# Mutating an antibody Fv against a DUF3010 family protein

The covered surface of this target, a DUF3010 family protein from Prolixibacteraceae, comprised two strands and their connecting loop, a neighboring helix, and a lysine- and tyrosine-rich stretch near the C terminus. All structures and binding outcomes here were computed, not measured.

Target: MRTCGIEIVNDTALLLCIEKNENGNVEINRLSAKIKLEEPDNSVHVKEFAATIYACLDEINADAIAILKRQSKGQFSAGALSFKIESVIQCYPNKDVRIVAPATVKAFLRKNPIQIQAKYKYQENALNAAHFSMG

Starting Fv: VH: QVQLQQWGAGLLKPSETLSLTCGVYGESFRFQPWSWVRQPPGKRLEWIGEISTPGIATYHPSLKSRVTISLDMSKNQFSLNLTSVTAADTAVYFCARPNISNSDDFPPWGQGTLVTVSS VL: DIQMTQSPSFVSASVGDRVTITCRASQGIETYLAWYQQKPGKAPKLVIYAASRLQSGVPSRFSGSGSGTEFTLTISSLQPEDFATYYCQHQDENSSFGQGTKLEIK

Folding the sequences together gives this model.
């Protein structure tokens, strides 16, 4: 079983792919990725970003894909660019893409502690979403 | 296994442009950043910037006005240009790919190029 | 920005010695800390990640520990090939490196 967790930060989609090995241990897959969208008002760049994300998700071939939900309003709201990236990813044609709430993920992890650690802090939230999606 | 080899001129005069190229050989993970890092003599490593496919680059804010990182997919190469160099830009320059998975044995780094800017 | 401070700046040691190098972060970084080995004229090589996890292919005489703001790298029985400069690095988006600890032969 292979899952992909996604965190969107500003102009960047952070994809972290995990899978269970033959022993049932969870590993971070080498297909994990960091993909940026610049010039979001240029449709050519948006199309190139979409093609890149879809090729990455095709190669991952995960059983579940989850984007960690971000706030749309308030003091800590995410910028409009991140929601554009979210929409592009939700349009992925070959597999359903879930939006999962951080509080739901946090509650799950409290009862189902993650046994591995990402190498970089910026991967942590994507790893948590991927682990949640694995059940 | 991915291997990185780099080349370019190592001796510059002030105001010249530093130009380095890094060739990527072996298996490569698409969609990951390719980075340039420098190390002034006797000092710590400093991240310069990175580029991911399709050639969209991000730079350290202190260098953004002078730096360009480019990617040539057909040659499997990426490059660094740093304009208007001064003695403060004297460093060993490395190309690198940060290892973000558990499965790679060693993160690939280029061999390093000493760039000296005369005073 | 999170600043990384290493101590000592130099260690003079003999083959077979146990060596400990420390790294302090200006703010809590949990266990997102890597250790690199760098030999003169060479690129850095990852030794430890996640504060305590040994990188594949690195000898088991290397170990790391710590969390929060204080971290250590230990070499349990120093070998000739271990004489190098060691850097800690905060593993996040804009990586912060320590100033290095040079391990020299006594």
């Amino acid at each position: 079983m292979r899952t992909c967790g996604i965190e969107i930060v500003n102009d960047t989609a952070l994809l972290l792919c995990i899978e269970k090995n033959e022993n049932g241990n969870v590993e971070i897959n080498r297909l994990s990725a960091k993909i940026k969208l610049e010039e979001p008002d240029n449709s050519v760049h948006v199309k190139e970003f979409a093609a890149t994300i879809y090729a990455c998700l095709d190669e991952i071939n995960a059983d579940a894909i989850a984007i960690l939900k971000r706030q749309s309003k308030g003091q800590f709201s995410a910028g409009a660019l991140s929601f554009k990236i979210e929409s592009v990813i939700q349009c992925y044609p070959n597999k359903d893409v879930r939006i999962v709430a951080p509080a739901t993920v946090k509650a799950f992890l409290r009862k189902n502690p993650i046994q591995i650690q990402a190498k970089y802090k910026y991967q942590e939230n994507a790893l948590n979403a991927a682990h949640f999606s694995m059940g | 296994q991915v291997q990185l080899q780099q080349w370019g001129a190592g001796l510059l005069k002030p105001s010249e442009t530093l130009s380095l190229t890094c060739g990527v050989y072996g298996e490569s993970f698409r969609f990951q950043p390719w980075s340039w890092v420098r190390q002034p003599p006797g000092k710590r490593l400093e991240w310069i910037g990175e580029i991911s496919t399709p050639g969209i680059a991000t730079y350290h804010p202190s260098l953004k006005s002078r730096v360009t990182i480019s990617l040539d997919m057909s040659k499997n190469q990426f490059s660094l240009n740093l304009t208007s160099v001064t003695a403060a830009d004297t460093a060993v320059y490395f190309c690198a790919r940060p290892n973000i998975s558990n499965s790679d044995d060693f993160p690939p780094w280029g061999q390093g190029t000493l760039v000296t800017v005369s005073s | 920005d999170i600043q990384m401070t290493q101590s000592p700046s130099f260690v003079s040691a003999s083959v077979g010695d146990r060596v400990t190098i420390t790294c302090r972060a200006s703010q809590g970084i949990e266990t997102y800390l890597a250790w690199y080995q760098q030999k003169p004229g060479k690129a850095p090589k990852l030794v430890i990640y996640a504060a305590s996890r040994l990188q594949s292919g690195v000898p088991s005489r290397f170990s790391g520990s710590g969390s929060g703001t204080e971290f250590t790298l230990t070499i349990s029985s120093l070998q000739p090939e271990d004489f190098a400069t060691y850097y800690c690095q905060h593993q996040d988006e804009n990586s912060s490196f320590g100033q290095g600890t040079k391990l020299e032969i006594k």

Numbering runs sequentially along each chain, without an antibody scheme. Each mutant was compared with the parent sequence, meaning the best design up to then.

## CDR-H2 and the target's K34 strand

The first mutant was heavy I56->L + heavy F106->I + light Q91->R. Heavy I56 had rested against target E38, heavy F106 had no lasting contact, and light Q91 touched target K119 and Y120 while bonding backbone to backbone with K121. In a word, the prediction was better, and by a lot, so this became the parent sequence. L56 now lay against target K36, I106 stayed clear of the target, and R91 kept the Y120 and K121 contacts. Credit could not be divided among the three.

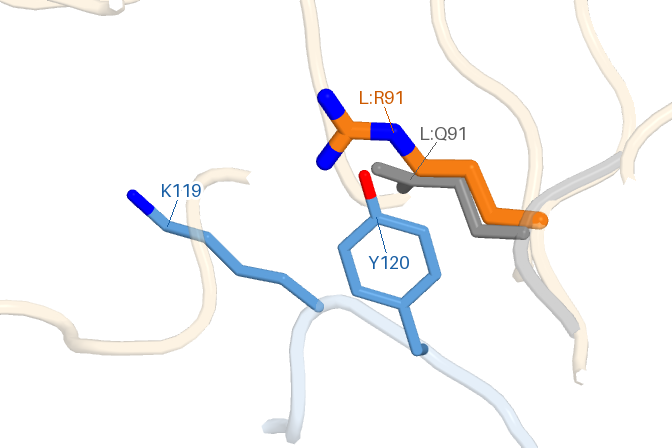
Light Q91->R near target K119 and Y120, with the old side chain gray, the new one orange and target residues blue. In every panel, a dashed line is a polar contact in that particular model; only those that persist from model to model count as bonds in the text.

Heavy L56->D replaced the leucine beside target K36. This mutant was predicted to rank far below the parent sequence. The aspartate touched target I35 and K36 and hydrogen-bonded to the K36 backbone, but that probably could not repay stripping water from a carboxylate.

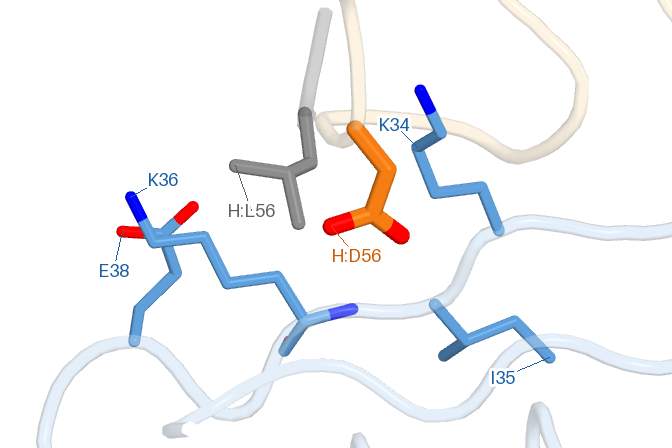
Heavy L56->D near target K34, I35, K36 and E38, with the old binder overlaid on the new pose.

Heavy E50->R reversed a charge that only grazed target K34 in the parent sequence. It greatly hindered predicted binding. No reliable pose emerged, though repulsion between arginine and that lysine was a plausible cause.

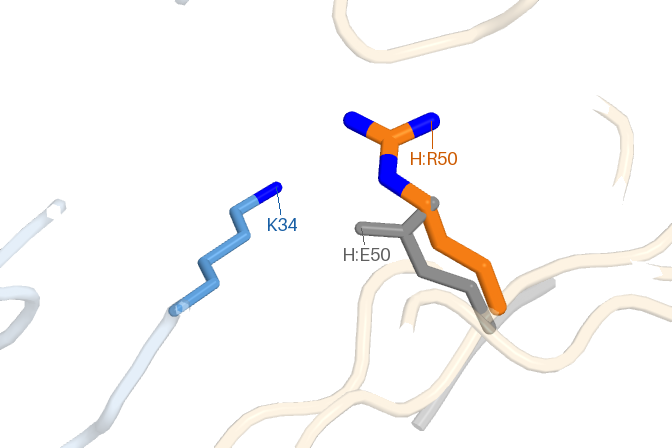
Heavy E50->R near target K34, with the mutant overlaid on the earlier pose.

## CDR-H3, CDR-H1 and the target's loops

Heavy N99->H changed a residue that touched and hydrogen-bonded to target K119. The mutant roughly matched the parent sequence in modelled binding and was not kept. Histidine retained the contact without the bond, suggesting that bond was dispensable.

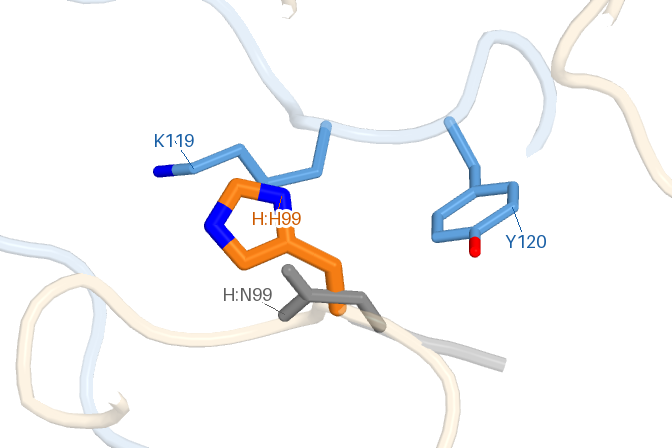
Heavy N99->H near target K119 and Y120.

Next came heavy F31->D + heavy S101->Y. F31 had nestled against target I35, T52 and C56, while S101 lay along target I28, N29 and R30 and bonded to K119 through its backbone. The computed verdict was much worse, with no trustworthy pose. Either a charge on a largely nonpolar patch or a bulky ring against the loop could have been responsible.

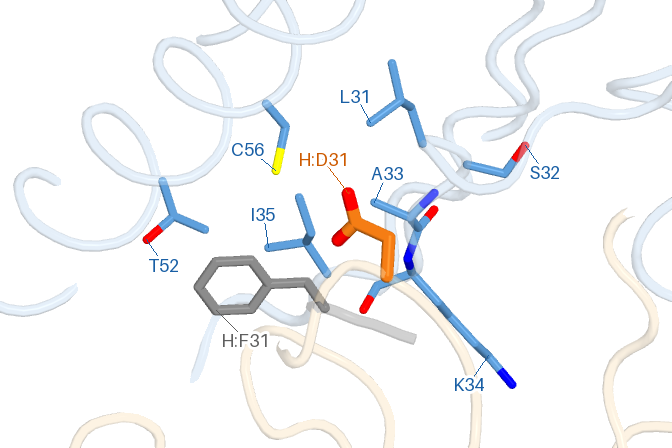
Heavy F31->D near target K34, I35, T52 and C56, with the mutant overlaid on the earlier pose.

Heavy S101->M altered that same serine alone. The mutant was expected to fall far below the parent sequence. Methionine kept target R30 and the K119 bond but lost I28 and N29, and neighboring heavy N102 lost its backbone bond to target I28. The site seemingly needed something small for the two loops to sit together.

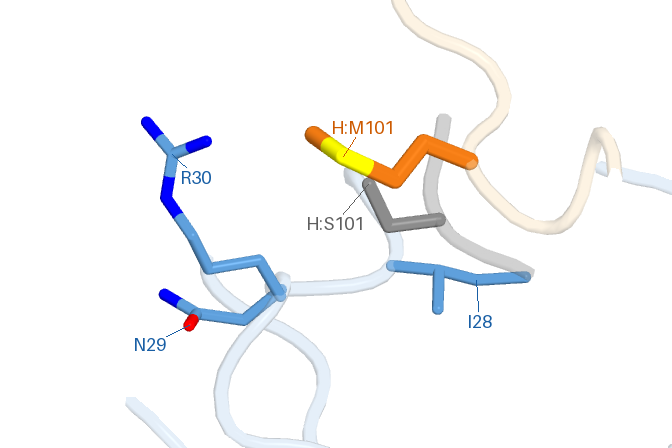
Heavy S101->M near target I28, N29 and R30.

In heavy N102->D + light E30->K, the asparagine had touched target E27 and paired with the I28 backbone, while the glutamate had bridged to target K121 but sat near the like-charged E124. The pair helped predicted binding and entered the parent sequence. D102 kept its contacts and added another bond to the I28 backbone and a salt bridge to target K119. Light K30 bridged to target E124 instead of K121. Better charge matching at either site could explain the gain.

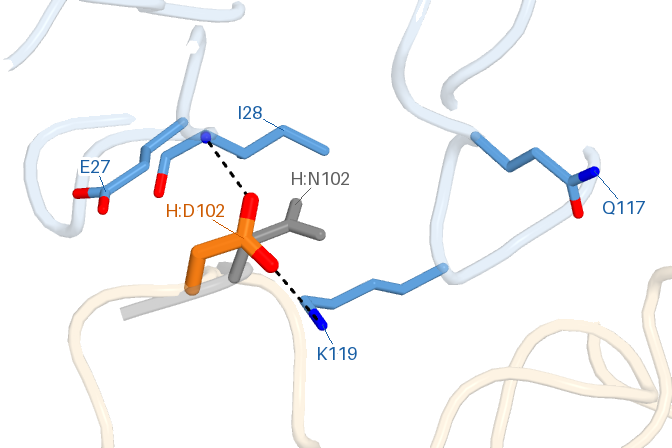
Heavy N102->D near target E27, I28, Q117 and K119.

Heavy D104->F + light R91->F replaced an aspartate that brushed target R30 and the arginine against target Y120. This mutant underperformed the parent sequence in modelled binding. F104 hardly reached target E27, while F91 kept the arginine's contacts and added K119. The pose shifted, and heavy P98 left target Y120, so the rings may have disturbed the overall fit.

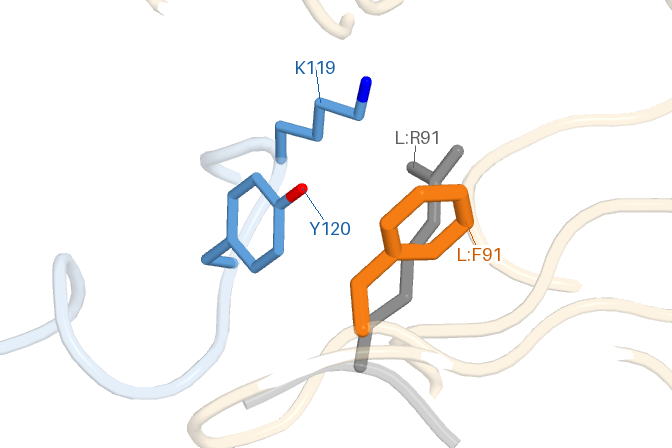
Light R91->F near target K119 and Y120.

Heavy P33->I changed a proline with only glancing contacts to target K34 and Y122. The prediction came out better, and the mutation joined the parent sequence. Isoleucine itself only skimmed target S32 and K34, but heavy F31 switched its backbone bond from target K34 to S32 and traded T52 for A55 and E59. Removing proline's constraint may have let the loop resettle, although the contacts alone did not explain the gain.

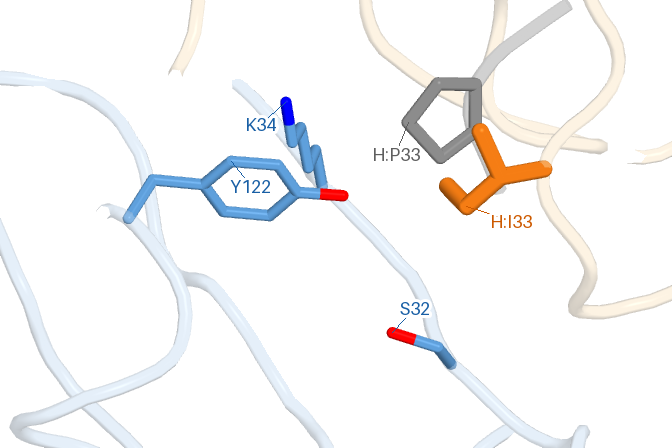
Heavy P33->I near target S32, K34 and Y122.

## The heavy-chain rim and the contacts around target Y120

Heavy R30->T + heavy G55->R changed residues in faint contact with target L31 and K34, respectively. The mutant was predicted to rank below the parent sequence. T30 hydrogen-bonded to target E59 and R55 formed salt bridges with target E38 and E48, but heavy L56 lost its backbone bond to target K34. Exposed bridges may have been worth less than that pairing.

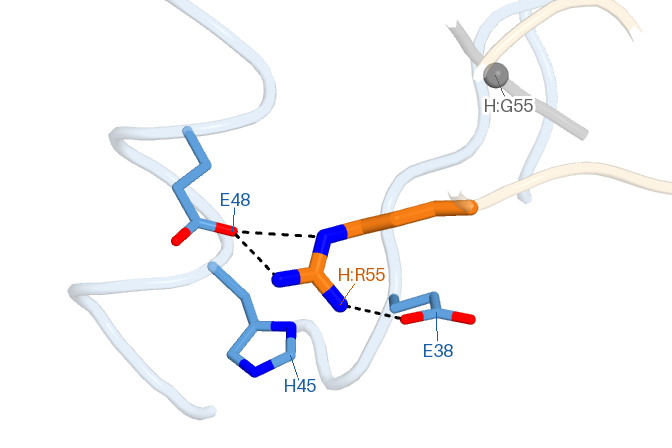
Heavy G55->R near target E38, H45 and E48, with the old binder overlaid on the new pose.

Heavy I100->V trimmed a residue that leaned on target Y120 and bonded to Q123 through its backbone. It was essentially neutral for predicted binding and was not kept. Valine preserved both contacts, so the extra carbon apparently mattered little.

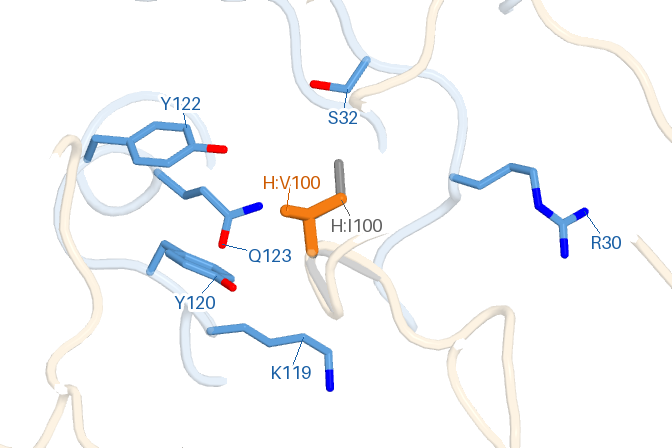
Heavy I100->V near target Y120, Y122 and Q123.

Then came heavy S101->V + light T31->L + light D92->E. The serine had lined target I28 to R30, the threonine grazed target Q117, and the aspartate touched target K121 and bonded to the Y122 backbone. Modelled binding fell far short of the parent sequence. L31 settled against Q117 and E92 bridged to K121, but the Y122 bond disappeared and V101 lost I28. That fitted crowding at heavy 101 without isolating it.

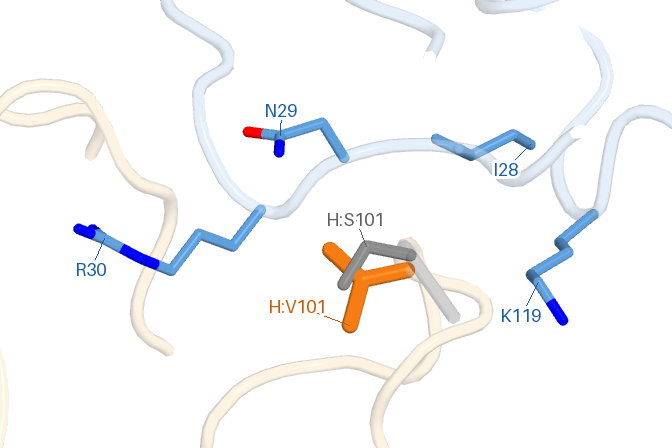
Heavy S101->V near target I28, N29, R30 and K119.

Heavy E50->V + heavy P98->M + heavy N99->F replaced a glutamate now bridged to target K34, a proline skimming target Y120, and an asparagine skimming K119 and Y120. The computed result was much worse. V50 lost contact, M98 met target Y120 while heavy I100 left it, and F99 reached target L16, I28, R30, K119 and Q123. The new hydrophobic contacts apparently could not offset the lost bridge or the rearrangement.

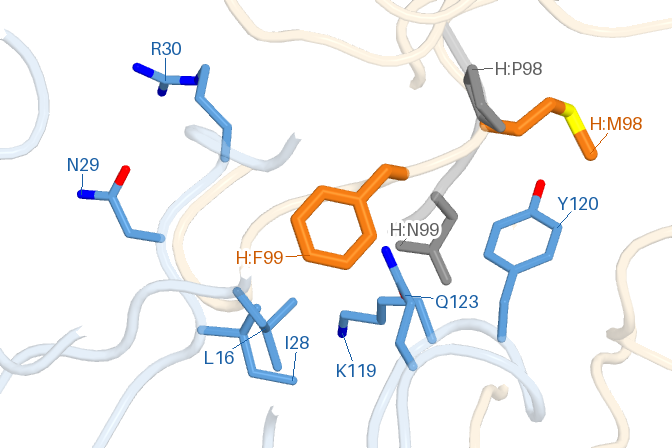
Heavy N99->F + heavy P98->M near target L16, I28, R30, K119, Y120 and Q123.

## Light-chain polar contacts and the CDR-H3 tip

In light R53->I + light Q89->Y, the arginine had bonded to the target Q115 backbone and the glutamine had scarcely reached target Y120. The mutant's expected rank was far below the parent sequence. I53 made no lasting contact and Y89 added little. Light R91 and D92 also lost their bonds to the target K121 and Y122 backbones, suggesting a wider loosening.

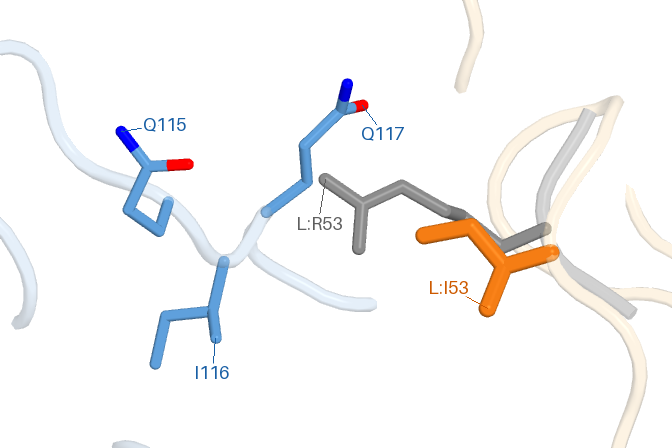
Light R53->I near target Q115, I116 and Q117.

Heavy Q32->K + heavy D102->K + light R91->Q changed residues bonded to the backbones of target S32, I28 and K121, respectively, with D102 also bridging to target K119. The combination severely hindered predicted binding. K32 lost its bond, Q91 kept its own, and K102 lost both I28 and K119 while approaching positive target R30. Charge reversal was a likely contributor, though not isolated.

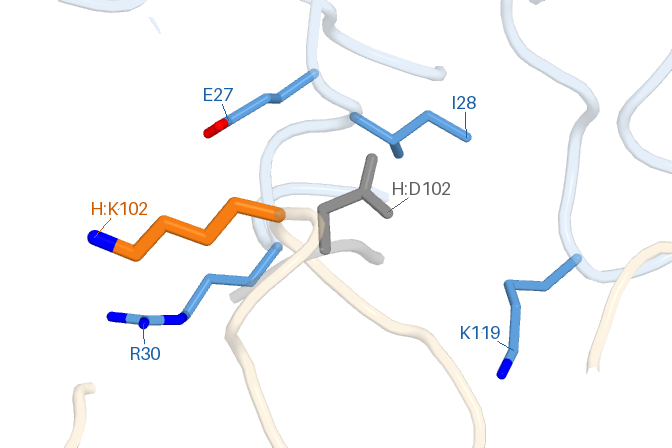
Heavy D102->K near target E27, I28, R30 and K119.

Heavy D102->L changed only that aspartate, with its hold on target E27, I28 and K119. This mutant trailed the parent sequence badly in modelled binding. Leucine merely touched K119, with no salt bridge or I28 bonds, suggesting that the site needed a short polar side chain.

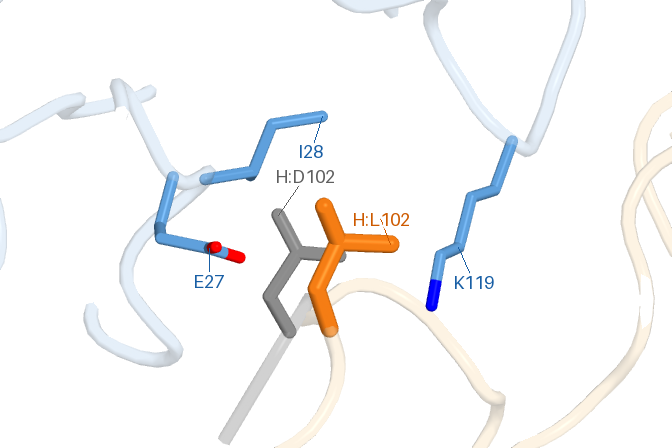
Heavy D102->L near target E27, I28 and K119.

## What this target wants

The best design carried heavy P33->I + heavy I56->L + heavy N102->D + heavy F106->I + light E30->K + light Q91->R. It was predicted to bind far better than the start, with a confidently modelled interface.

Final Fv: VH: QVQLQQWGAGLLKPSETLSLTCGVYGESFRFQIWSWVRQPPGKRLEWIGEISTPGLATYHPSLKSRVTISLDMSKNQFSLNLTSVTAADTAVYFCARPNISDSDDIPPWGQGTLVTVSS VL: DIQMTQSPSFVSASVGDRVTITCRASQGIKTYLAWYQQKPGKAPKLVIYAASRLQSGVPSRFSGSGSGTEFTLTISSLQPEDFATYYCQHRDENSSFGQGTKLEIK

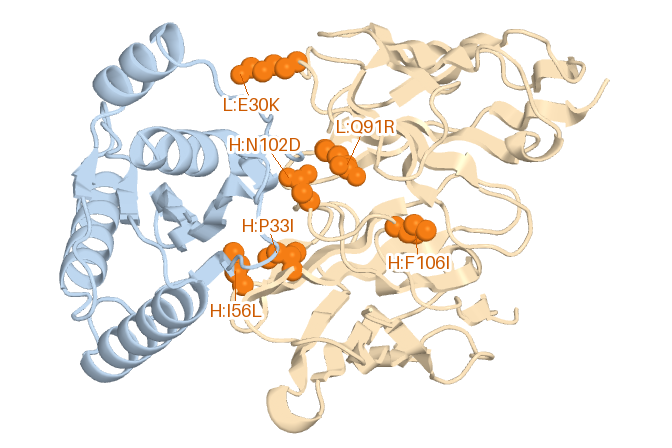
The final complex, with the target pale blue, the binder pale orange and side chains differing from the start as orange spheres.

The predictions favored a CDR-H3 fitted closely between the target's loops: isoleucine or valine at heavy 100 against target Y120, a small serine at heavy 101 along target I28 to R30, and aspartate at heavy 102 for target I28 and K119. Along the strand, they favored glutamate at heavy 50 facing target K34, leucine at heavy 56 beside K36, and isoleucine over proline at heavy 33. Heavy F31 covered the target helix around C56.

On the light chain, the favored design placed K30 and Y32 by target E124, R53 at the Q115 backbone, and R91 and D92 along target Y120 to Y122, though none was tested alone.

The predictions argued against bulk at heavy 101, a positive charge at heavy 50, aspartate at heavy 56 and a hydrophobe at heavy 102. New salt bridges or hydrophobic contacts were generally a poor trade when existing bonds to the target's backbone were lost.